Engineer: Let's begin with the starting design and how it sits. The target is the C-terminal domain-containing protein of alpha-1,4-glucan:maltose-1-phosphate maltosyltransferase from Streptomyces, perhaps a single domain of it. Target sequence: MRDLHFHHADKDEVIVYSKRSGSNTVLVVANLDPHHTQEATVSLDMPQLGLDWHESVPVCDLLTGETYHWGRANYVRLEPGRRPAHVFSVLRPSTPQIGGSPTT
The binder is a nanobody, numbered straight along its chain rather than by an antibody scheme. Starting sequence: QVQLVESGGGLVQPGGSLRLSCAASRSISNFLLVGWYRQAPGKERESVASHILLIFTYYADSVKGRFTISRDNAKNTVYLQMNSLKPEDTAVYYCTTLDFDTLELSWGQGTQVTVSS

Folding the sequences together gives this model.
């Protein structure tokens, strides 16, 4: 199953899902409210990401190139008109970063 | 696998405008992310403007208010209108897609934009 899985956020207007295909994993966090900033705790279903509940994993924001360490519970702030969503590549051991970059 | 061909780059003076185009070999309405990245000499590649999940638009803070991303789904083409160009906008601009199903990240060969007097 090429899994799309929804995770929990403590705000109704914030959706969180992950998609896995082969060795690639992408995590999307999006604010569906076009008018209000949402701050939320994202609670990941870690086994659906191939991780143990106590692990943390580097995630790379494909929009900014910034890397964060995400575990079971994570803070986000999603401001409409500036950053309504994150698209993270999940970086796992021995897994190449999603997509080749022209840079090394 | 998608083929991406950028065009519209060139040399322009500060304050000028350019419009970049990216023709995709298949439908762009099925991408999780479609947009523009740029890389200046000696710098890491950065996202400039992207459409995400068809309904979200992202702009880097450095270009917001000056650049506009748009698309024509019927022509499988993505555009970047660049106004009020500055020397720091000088870079190779790449069209980029992230396939929703395969999660394949694809890049064009790039088009050079040079902003100088």
């Amino acid at each position: 199953m090429r899994d799309l899985h929804f995770h929990h956020a403590d705000k109704d207007e914030v959706i969180v899902y992950s998609k896995r295909s082969g060795s690639n994993t992408v995590l999307v966090v999006a604010n569906l409210d076009p008018h209000h900033t949402q701050e939320a705790t994202v609670s990941l279903d870690m086994p659906q990401l191939g991780l143990d509940w106590h692990e943390s994993v580097p995630v790379c924001d494909l929009l900014t190139g910034e890397t964060y360490h995400w575990g079971r519970a994570n803070y986000v702030r999603l401001e409409p008109g500036r950053r309504p969503a994150h698209v993270f590549s999940v970086l796992r051991p021995s897994t190449p970063q999603i997509g080749g970059s022209p840079t090394t | 696998q998608v083929q991406l061909v950028e065009s519209g780059g060139g040399l322009v003076q500060p304050g000028g405008s350019l419009r970049l185009s990216c023709a995709a070999s298949r439908s762009i309405s099925n991408f999780l992310l479609v947009g523009w990245y740029r890389q200046a000499p000696g710098k890491e590649r950065e996202s400039v403007a992207s459409h995400i999940l068809l309904i979200f638009t992202y702009y880097a803070d450095s270009v917001k208010g000056r650049f506009t991303i748009s698309r024509d789904n019927a022509k499988n083409t993505v555009y970047l209108q660049m106004n009020s160009l500055k020397p720091e906008d000088t870079a190779v601009y790449y069209c980029t897609t992230l396939d929703f199903d395969t999660l394949e990240l694809s890049w064009g060969q790039g088009t050079q934009v040079t902003v100088s007097s």
What holds it in place?

Analyst: Mostly greasy side chains against a strand face and nearby loops. In CDR3, the binder's Leu103 nestles among the target's Lys19, Arg20, Ser21, Asn24, Thr25 and Val26, and Leu98 rests on Val26. In CDR2, Ile52 covers the target's Leu63 and Val87, Leu53 meets Tyr17, Phe56 meets Ala30 and Pro84, and Tyr58 meets Leu63. Leu32 in CDR1 lies on Val28 and Val87. At the edge, the framework's Asp61 forms a salt bridge with the target's Arg82. Structures and binding effects alike are computed estimates, and no experiment has tested them.

Engineer: Take Leu103→Phe, at the CDR3 leucine touching those six target residues. Its backbone also hydrogen-bonds to Asn24. Should I prioritize this mutation when choosing which binders to make?

Analyst: No, deprioritize it; predicted binding falls by a large margin. The model settles on no reliable pose, so there are no new contacts to trust. Phenylalanine is bulkier than leucine, and my inference is that this crowded site has no room for it.

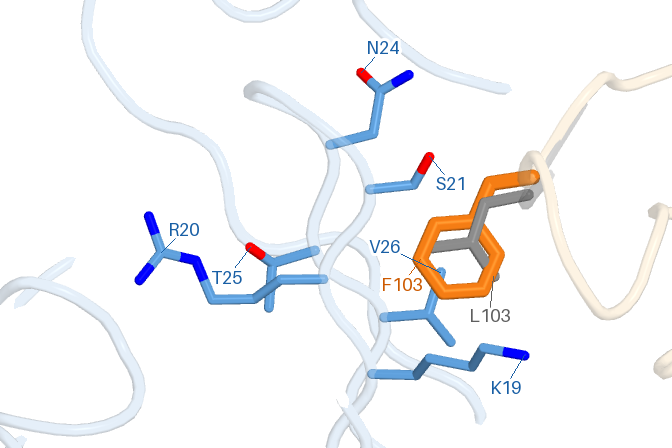
Close-up of Leu103→Phe, with the old side chain in gray, the new one in orange and the target's Lys19, Arg20, Ser21, Asn24, Thr25 and Val26 in blue. Throughout, dashed lines are the polar contacts of just the one model drawn; some don't hold up in repeat predictions, and the text doesn't count them.

Engineer: Next, Leu32→Ile/Thr57→Ile. The binder's Leu32 covers the target's Val28 and Val87, while Thr57 in CDR2 only grazes Pro84. Claim: this mutant is a better binder than the running best. Agree or disagree?

Analyst: Agree, it is predicted to bind better. Ile32 keeps Val87 but drops Val28, and Ile57 still only grazes Pro84. Nearby, the binder's Ile52 gains Ala85, Leu53 gains Val28 and Phe56 gains the target's Leu32. Added nonpolar contact probably helps, though the pair can't be separated. Both isoleucines carry forward.

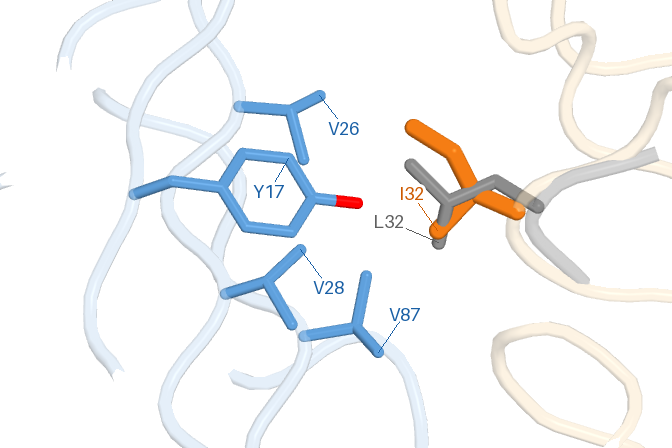
Close-up of Leu32→Ile beside the target's Tyr17, Val26, Val28 and Val87.

Engineer: From there, Leu53→Ile/Ile57→Thr. Leu53 now packs against the target's Tyr17 and Val28; Ile57 lightly touches Pro84. True or false: relative to the running best, this mutant would favor binding to the target?

Analyst: False; predicted binding is about unchanged. Ile53 touches Tyr17 and Val28 only lightly, Thr57 sits much as Ile57 did, and Asp101 picks up a backbone hydrogen bond to Lys19. That gain may offset the looser packing, but the contacts don't prove it. The running best stays.

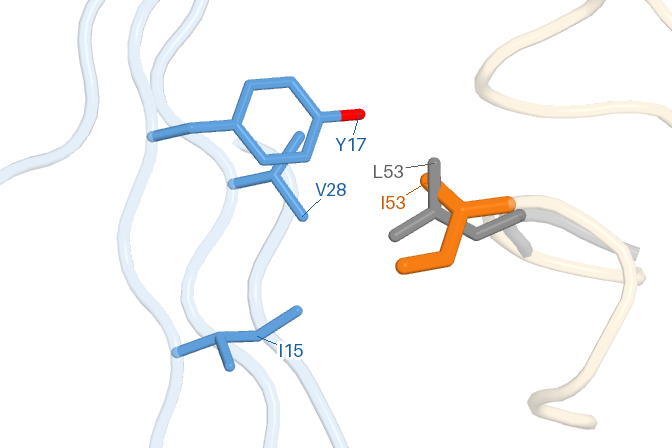
Close-up of Leu53→Ile with the target's Ile15, Tyr17 and Val28.

Engineer: Now Ile52→Tyr/Asp101→Phe. Ile52 covers the target's Leu63, Ala85 and Val87. Asp101 in CDR3 has a salt bridge with Lys19 and a backbone hydrogen bond to Ser21. How would you characterise the impact on the bound state?

Analyst: It is predicted to be destabilised, so the mutant is set aside. Tyr52 keeps Leu63 and Ala85 but loses Val87. Phe101 keeps the backbone bond to Ser21, yet it has no charge to pair with Lys19. Losing that salt bridge is a likely contributor, though two mutations came together.

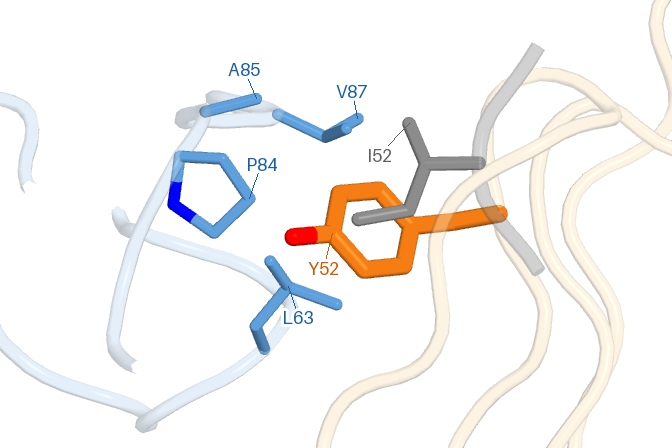
Close-up of Ile52→Tyr with the target's Leu63, Pro84, Ala85 and Val87.

Engineer: Try Ile32→Val/Leu98→Tyr/Leu103→Tyr. Ile32 rests on the target's Val87, Leu98 on Val26, and Leu103 on the Lys19-to-Val26 patch. Would this be considered an affinity-maturing change?

Analyst: No, it is predicted to erode affinity badly. No dependable pose emerges, so the new contacts can't be read. Two larger, more polar side chains in CDR3 probably fit poorly where leucines sat, but the trio hides each one's share. The running best is unchanged.

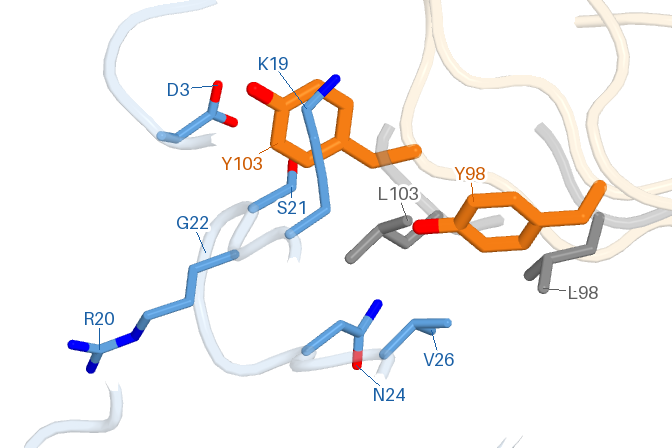
Close-up of Leu103→Tyr and Leu98→Tyr, laid onto the earlier design's pose, with the target's Asp3, Lys19, Arg20, Ser21, Gly22, Asn24 and Val26.

Engineer: What about Ser50→Asp/Asp101→Glu/Leu103→Pro? Ser50 in CDR2 brushes the target's Leu63, Asp101 holds Lys19 and Ser21, and Leu103 fills its usual patch. Should I prioritize it?

Analyst: No, deprioritize it; the predicted loss of binding is large. Again the model gives no trustworthy pose. Proline is rigid and smaller than leucine, so it may disturb the loop, and Asp50 would put a charge near a greasy residue. Neither can be blamed alone, and nothing carries forward.

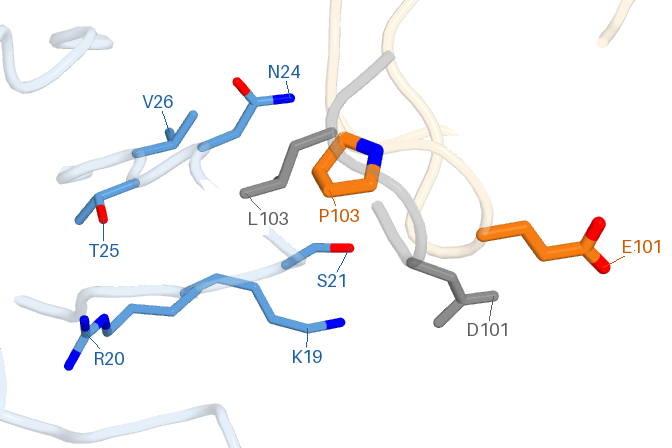
Close-up of Leu103→Pro and Asp101→Glu, laid onto the earlier design's pose, with the target's Lys19, Arg20, Ser21, Asn24, Thr25 and Val26.

Engineer: Then Leu53→Ile/Asp101→Ile/Leu103→His. The old residues touch the target's Tyr17 and Val28, then Lys19 and Ser21, then the six-residue patch. Claim: this mutant binds better than the running best. Agree or disagree?

Analyst: Disagree; it is predicted to bind far worse. The binder shifts, His103 keeps only Asn24 and Val26, and neither Ile53 nor Ile101 holds a steady contact. Histidine is more polar than leucine and probably fills this patch less well, while Ile101 cannot form a salt bridge. The running best stands.

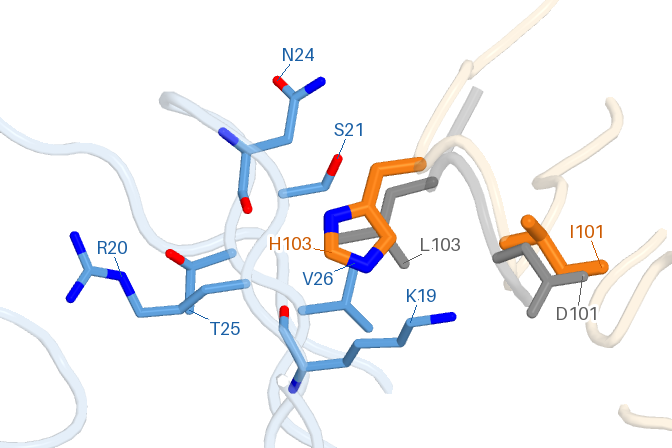
Close-up of Leu103→His and Asp101→Ile with the target's Lys19, Arg20, Ser21, Asn24, Thr25 and Val26.

Engineer: Consider Leu33→Tyr/Phe56→Ile. Leu33 in CDR1 lightly meets the target's Leu63, and Phe56 in CDR2 spans Ala30, Asn31, Leu32 and Pro84. True or false: this mutant would favor binding?

Analyst: False; it is predicted to disfavor binding strongly. Tyr33 presses more firmly on Leu63, but Ile56 keeps only the target's Leu32 and Pro84. The binder's Ile32 also leaves Val87, and Tyr37 loses its hydrogen bond to Leu62's backbone. The smaller side chain at 56 may leave a gap, though Tyr33 could share the blame. Neither is kept.

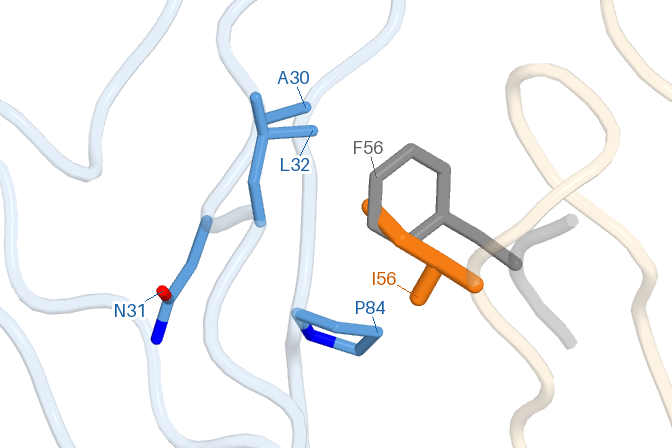
Close-up of Phe56→Ile with the target's Ala30, Asn31, Leu32 and Pro84.

Engineer: Another trio: Ile52→Tyr/Leu53→Ile/Asp101→Glu. Ile52 covers the target's Leu63, Ala85 and Val87; Leu53 covers Tyr17 and Val28; Asp101 bonds with Lys19 and Ser21. How does it affect the bound state?

Analyst: The bound state is predicted to be essentially unaltered. Tyr52 keeps all three contacts, Ile53 trades Tyr17 for Val87, and Glu101 keeps both the salt bridge and the backbone bond. Keeping the negative charge at 101 plausibly helps, while Asp61 loses its salt bridge with Arg82. With no clear gain, the running best remains.

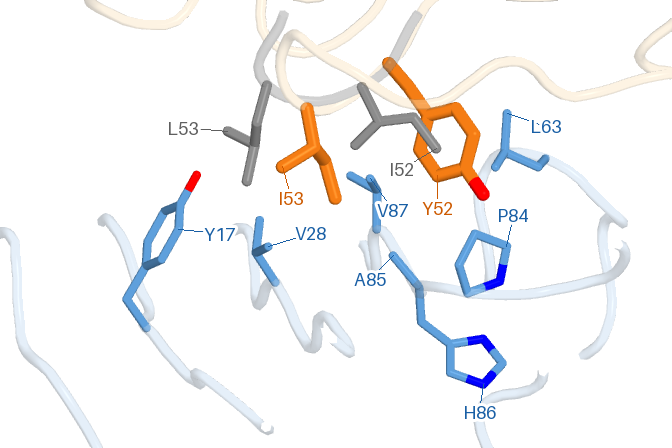
Close-up of Ile52→Tyr and Leu53→Ile with the target's Tyr17, Val28, Leu63, Pro84, Ala85, His86 and Val87.

Engineer: Next, Ile55→Gly/Phe56→Leu/Leu105→Arg. Ile55 and Leu105 have no steady target contact, while Phe56 spans the target's Ala30, Asn31, Leu32 and Pro84. Is this affinity-maturing?

Analyst: Yes, it is predicted to mature affinity. Leu56 keeps Ala30 and Pro84, Gly55 touches nothing, and Arg105 skims Leu62. The binder's Leu54 now reaches the target's Ile15 and Leu32, and Tyr58 adds Thr64. Those gains may outweigh contacts lost by Ile32, Ile52 and Leu53, but no single mutation earns the credit. Gly55, Leu56 and Arg105 all carry forward.

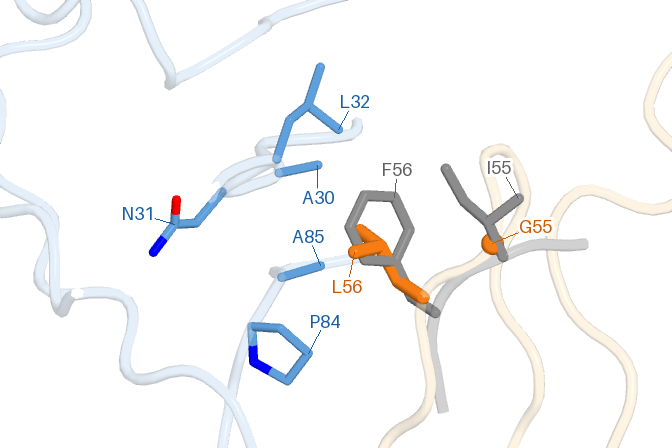
Close-up of Phe56→Leu and Ile55→Gly with the target's Ala30, Asn31, Leu32, Pro84 and Ala85.

Engineer: A single mutation now: Leu33→Phe, where the leucine packs against the target's Leu63. Should I prioritize it?

Analyst: No particular reason; predicted binding is about unchanged. Phe33 reaches Leu62, Leu63 and Val87, as a larger aromatic might. But Leu54 lets go of the target's Ile15 and Leu32, and Tyr58 leaves Leu63, which may cancel the benefit. Leu33 stays in the running best.

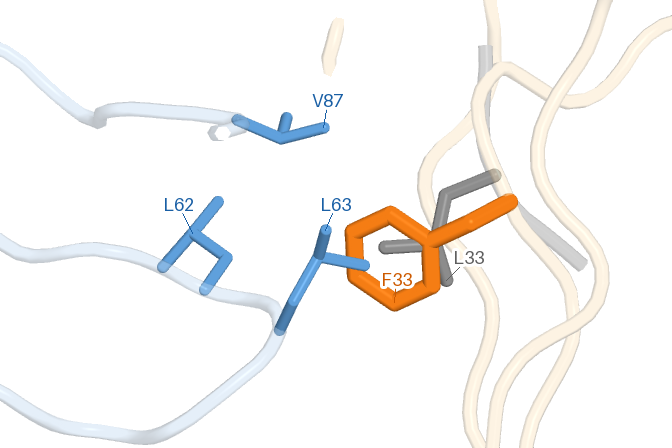
Close-up of Leu33→Phe with the target's Leu62, Leu63 and Val87.

Engineer: Then Leu56→Met/Tyr58→Trp/Leu98→Glu. Leu56 sits on the target's Ala30 and Pro84, Tyr58 on Leu63 and Thr64, and Leu98 on Val26. Claim: it's a better binder than the running best. Agree?

Analyst: Disagree; it is predicted to bind far worse. Met56 adds the target's Leu32 and Trp58 keeps both old contacts, but Glu98 only skims Val26 and Leu62. A charged side chain beside greasy residues is the likeliest problem, though the trio doesn't isolate it. All three are dropped.

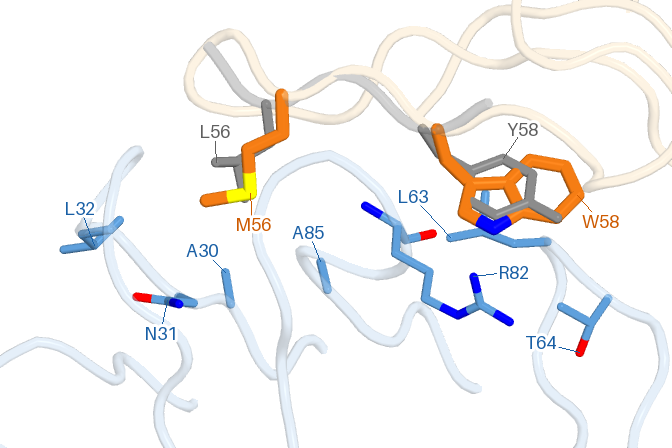
Close-up of Leu56→Met and Tyr58→Trp with the target's Ala30, Asn31, Leu32, Leu63, Thr64, Arg82 and Ala85.

Engineer: Ile52→Lys, alone. The isoleucine lies on the target's Leu63 and Val87. True or false: it would favor binding?

Analyst: False; it is predicted to disfavor binding heavily. The model finds no reliable pose, so lysine's contacts are unknown. The likely reason is simple: a positive charge replaces a nonpolar side chain that faced two nonpolar residues. Ile52 stays.

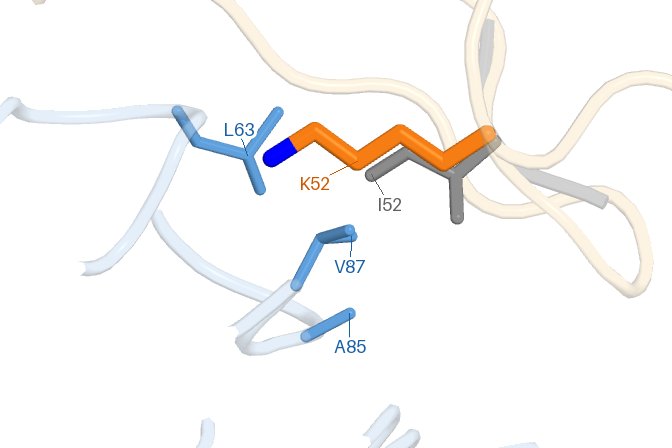
Close-up of Ile52→Lys, laid onto the earlier design's pose, with the target's Leu63, Ala85 and Val87.

Engineer: How about Leu33→Ile/Tyr58→Trp/Asp101→Ile? Leu33 meets the target's Leu63, Tyr58 meets Leu63 and Thr64, and Asp101 now has only a backbone hydrogen bond to Lys19. What happens to the bound state?

Analyst: It is predicted to be destabilised. Ile33 adds Val87, Trp58 loses Thr64, and Ile101 keeps the backbone bond. Those changes are too small to explain the drop. Losing the negative charge near Lys19 may matter, but that is tentative. The running best holds.

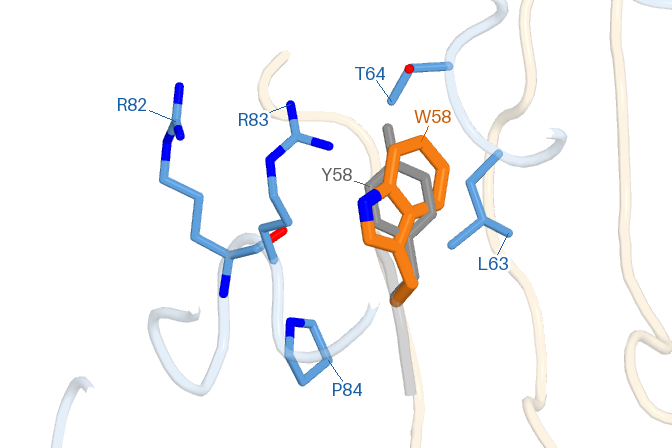
Close-up of Tyr58→Trp with the target's Leu63, Thr64, Arg82, Arg83 and Pro84.

Engineer: Back to CDR2 with Leu56→Gln, where the leucine covers the target's Ala30 and Pro84. Would this be considered affinity-maturing?

Analyst: Yes, it is predicted to mature affinity, and here one mutation accounts for the change. Gln56 keeps Ala30 and Pro84 and adds Ala85. Elsewhere, Asp101 loses its backbone bond to Lys19 and Leu103 loses Thr25, so the contacts explain the gain only partly. Perhaps this site suits a side chain that is polar yet uncharged. Gln56 carries forward.

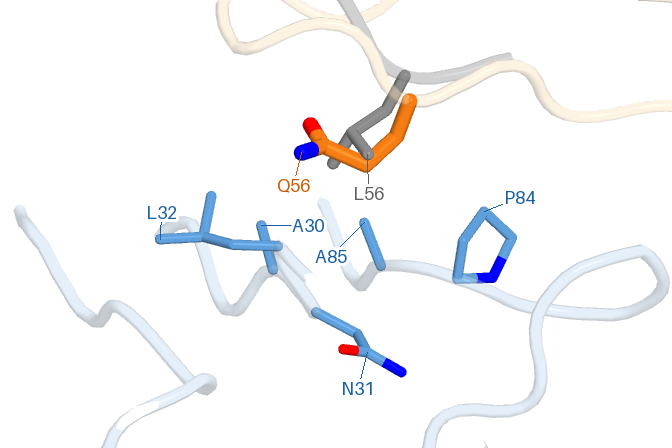
Close-up of Leu56→Gln with the target's Ala30, Asn31, Leu32, Pro84 and Ala85.

Engineer: Now Leu54→Ile/Tyr58→Phe. Leu54 packs against the target's Ile15 and Leu32, and Tyr58 against Leu63 and Thr64. Should I prioritize it?

Analyst: No, deprioritize it; predicted binding falls. Phe58 keeps both contacts, but Ile54 has only loose ones, with Ile15, Tyr17, Ala30 and Leu32. Isoleucine's different shape may fit less snugly, and the tyrosine's lost hydroxyl could also count. Neither mutation is retained.

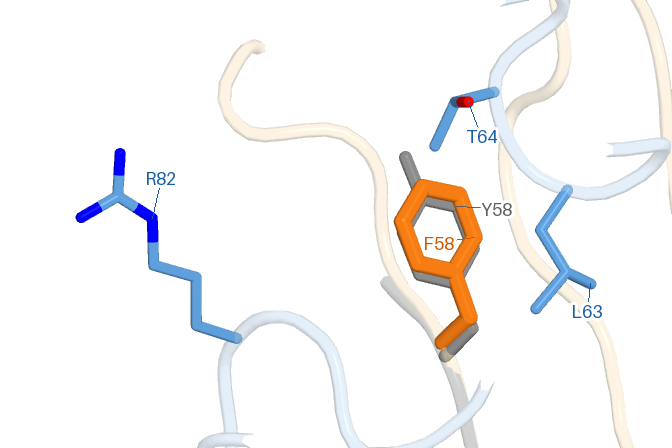
Close-up of Tyr58→Phe with the target's Leu63, Thr64 and Arg82.

Engineer: A CDR3 trio: Asp101→Asn/Thr102→Asp/Leu103→Glu. Asp101 lightly touches the target's Lys19 and Ser21, Thr102 has a backbone hydrogen bond to Ser21, and Leu103 packs against Lys19, Arg20, Ser21, Asn24 and Val26. Claim: it binds better. Agree or disagree?

Analyst: Disagree; it is predicted to bind far worse. Asn101 hydrogen-bonds to Lys19, but Asp102 loses Ser21, and Glu103 keeps just a backbone bond to Asn24. A charged side chain probably can't replace leucine's broad nonpolar packing, though all three changed together. The running best is kept.

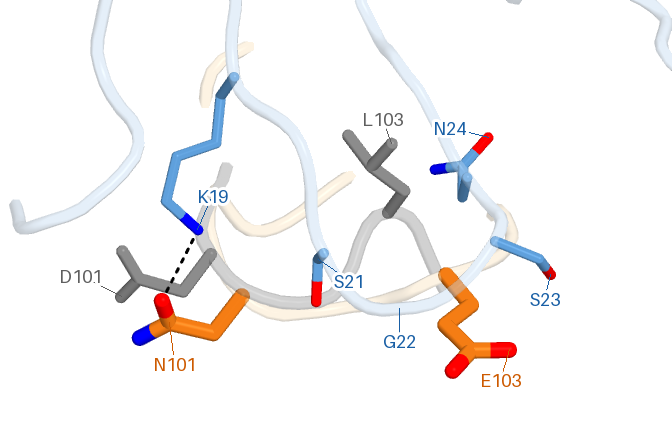
Close-up of Leu103→Glu and Asp101→Asn, with the old binder laid onto the new pose and the target's Lys19, Ser21, Gly22, Ser23 and Asn24 shown.

Engineer: Next, Leu33→Pro/Ser50→Asn/Arg105→Ala. Leu33 packs against the target's Leu63, which Ser50 brushes, and Arg105 skims Leu62. True or false: this would favor binding?

Analyst: False; it is predicted to disfavor binding greatly. Yet Pro33 adds Val87, Asn50 packs on Leu63, and Asp101 regains its salt bridge with Lys19. Ala105 touches nothing, and Gln56 loses Ala30. The contacts don't account for so large a drop; proline's rigidity in CDR1 is one possible cause. None is adopted.

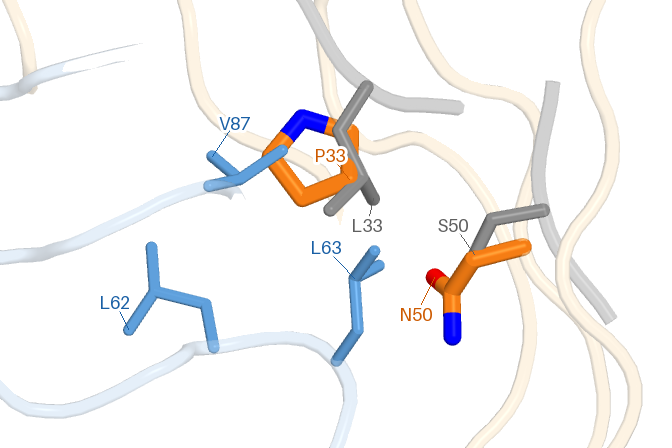
Close-up of Leu33→Pro and Ser50→Asn with the target's Leu62, Leu63 and Val87.

Engineer: And Leu33→Tyr/Leu54→Gly/Arg105→Gln? Leu33 meets the target's Leu63, Leu54 meets Ile15 and Leu32, and Arg105 skims Leu62. How is the bound state affected?

Analyst: It is predicted to be destabilised. Tyr33 spans Leu62, Leu63 and Val87, and Gln105 skims Ile98 and Gly99. Gly54, with no side chain, loses both contacts, a likely part of the cost. Ile52 also leaves Val87 and Tyr58 leaves Leu63. The running best is untouched.

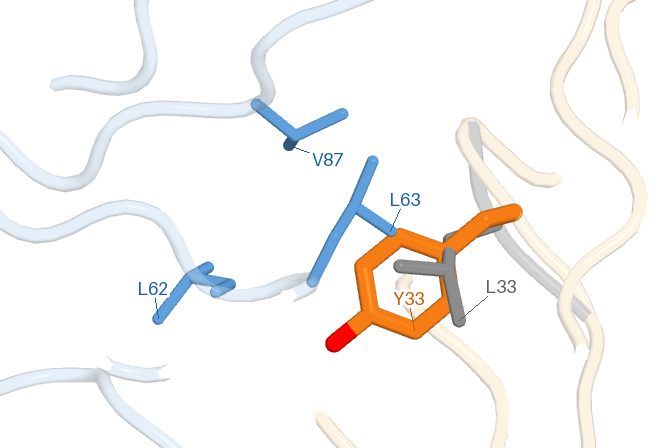
Close-up of Leu33→Tyr with the target's Leu62, Leu63 and Val87.

Engineer: Which design comes out on top overall?

Analyst: The Leu56→Gln mutant. It differs from the start by Ile32, Gly55, Gln56, Ile57 and Arg105, and it is predicted to bind far better, with a confident modelled interface. Final sequence: QVQLVESGGGLVQPGGSLRLSCAASRSISNFILVGWYRQAPGKERESVASHILLGQIYYADSVKGRFTISRDNAKNTVYLQMNSLKPEDTAVYYCTTLDFDTLERSWGQGTQVTVSS

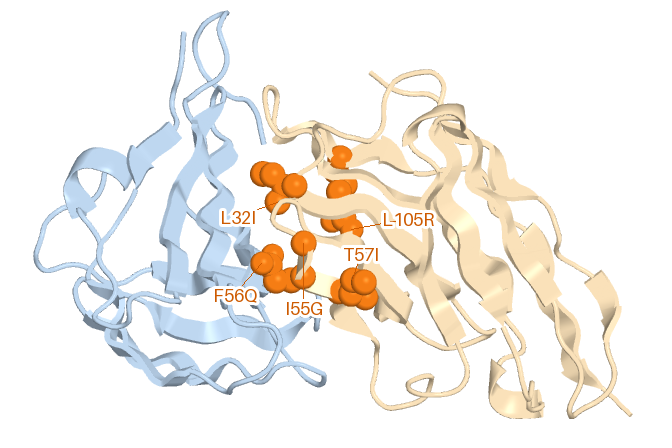
The whole final complex, with the target in pale blue, the binder in pale orange and the side chains that differ from the start as orange spheres.

Engineer: So what does this target want from a binder?

Analyst: The predictions favor leucine at 103 above all. Phenylalanine fails there alone, and tyrosine, proline, histidine and glutamate all sit in mutants that fall far. Keep 52 uncharged: isoleucine serves well, tyrosine is tolerated in one combination, and lysine alone is very costly. Leucine looks sensible at 98 against Val26, though its replacements were never isolated.

Around the edge, glutamine at 56 is the clearest gain. At 33, leucine and phenylalanine are about equal; avoid proline there, more cautiously. Keep Leu54 for the target's Ile15 and Leu32, and Tyr58 for Leu63 and Thr64, since mutants changing them mostly fare worse, always in company. An acidic residue at 101 suits Lys19: glutamate is tolerated in one trio, while phenylalanine, isoleucine and asparagine appear only in weaker mutants. Ile32, Ile57, Gly55 and Arg105 arrived in groups that helped, so their separate worth remains open.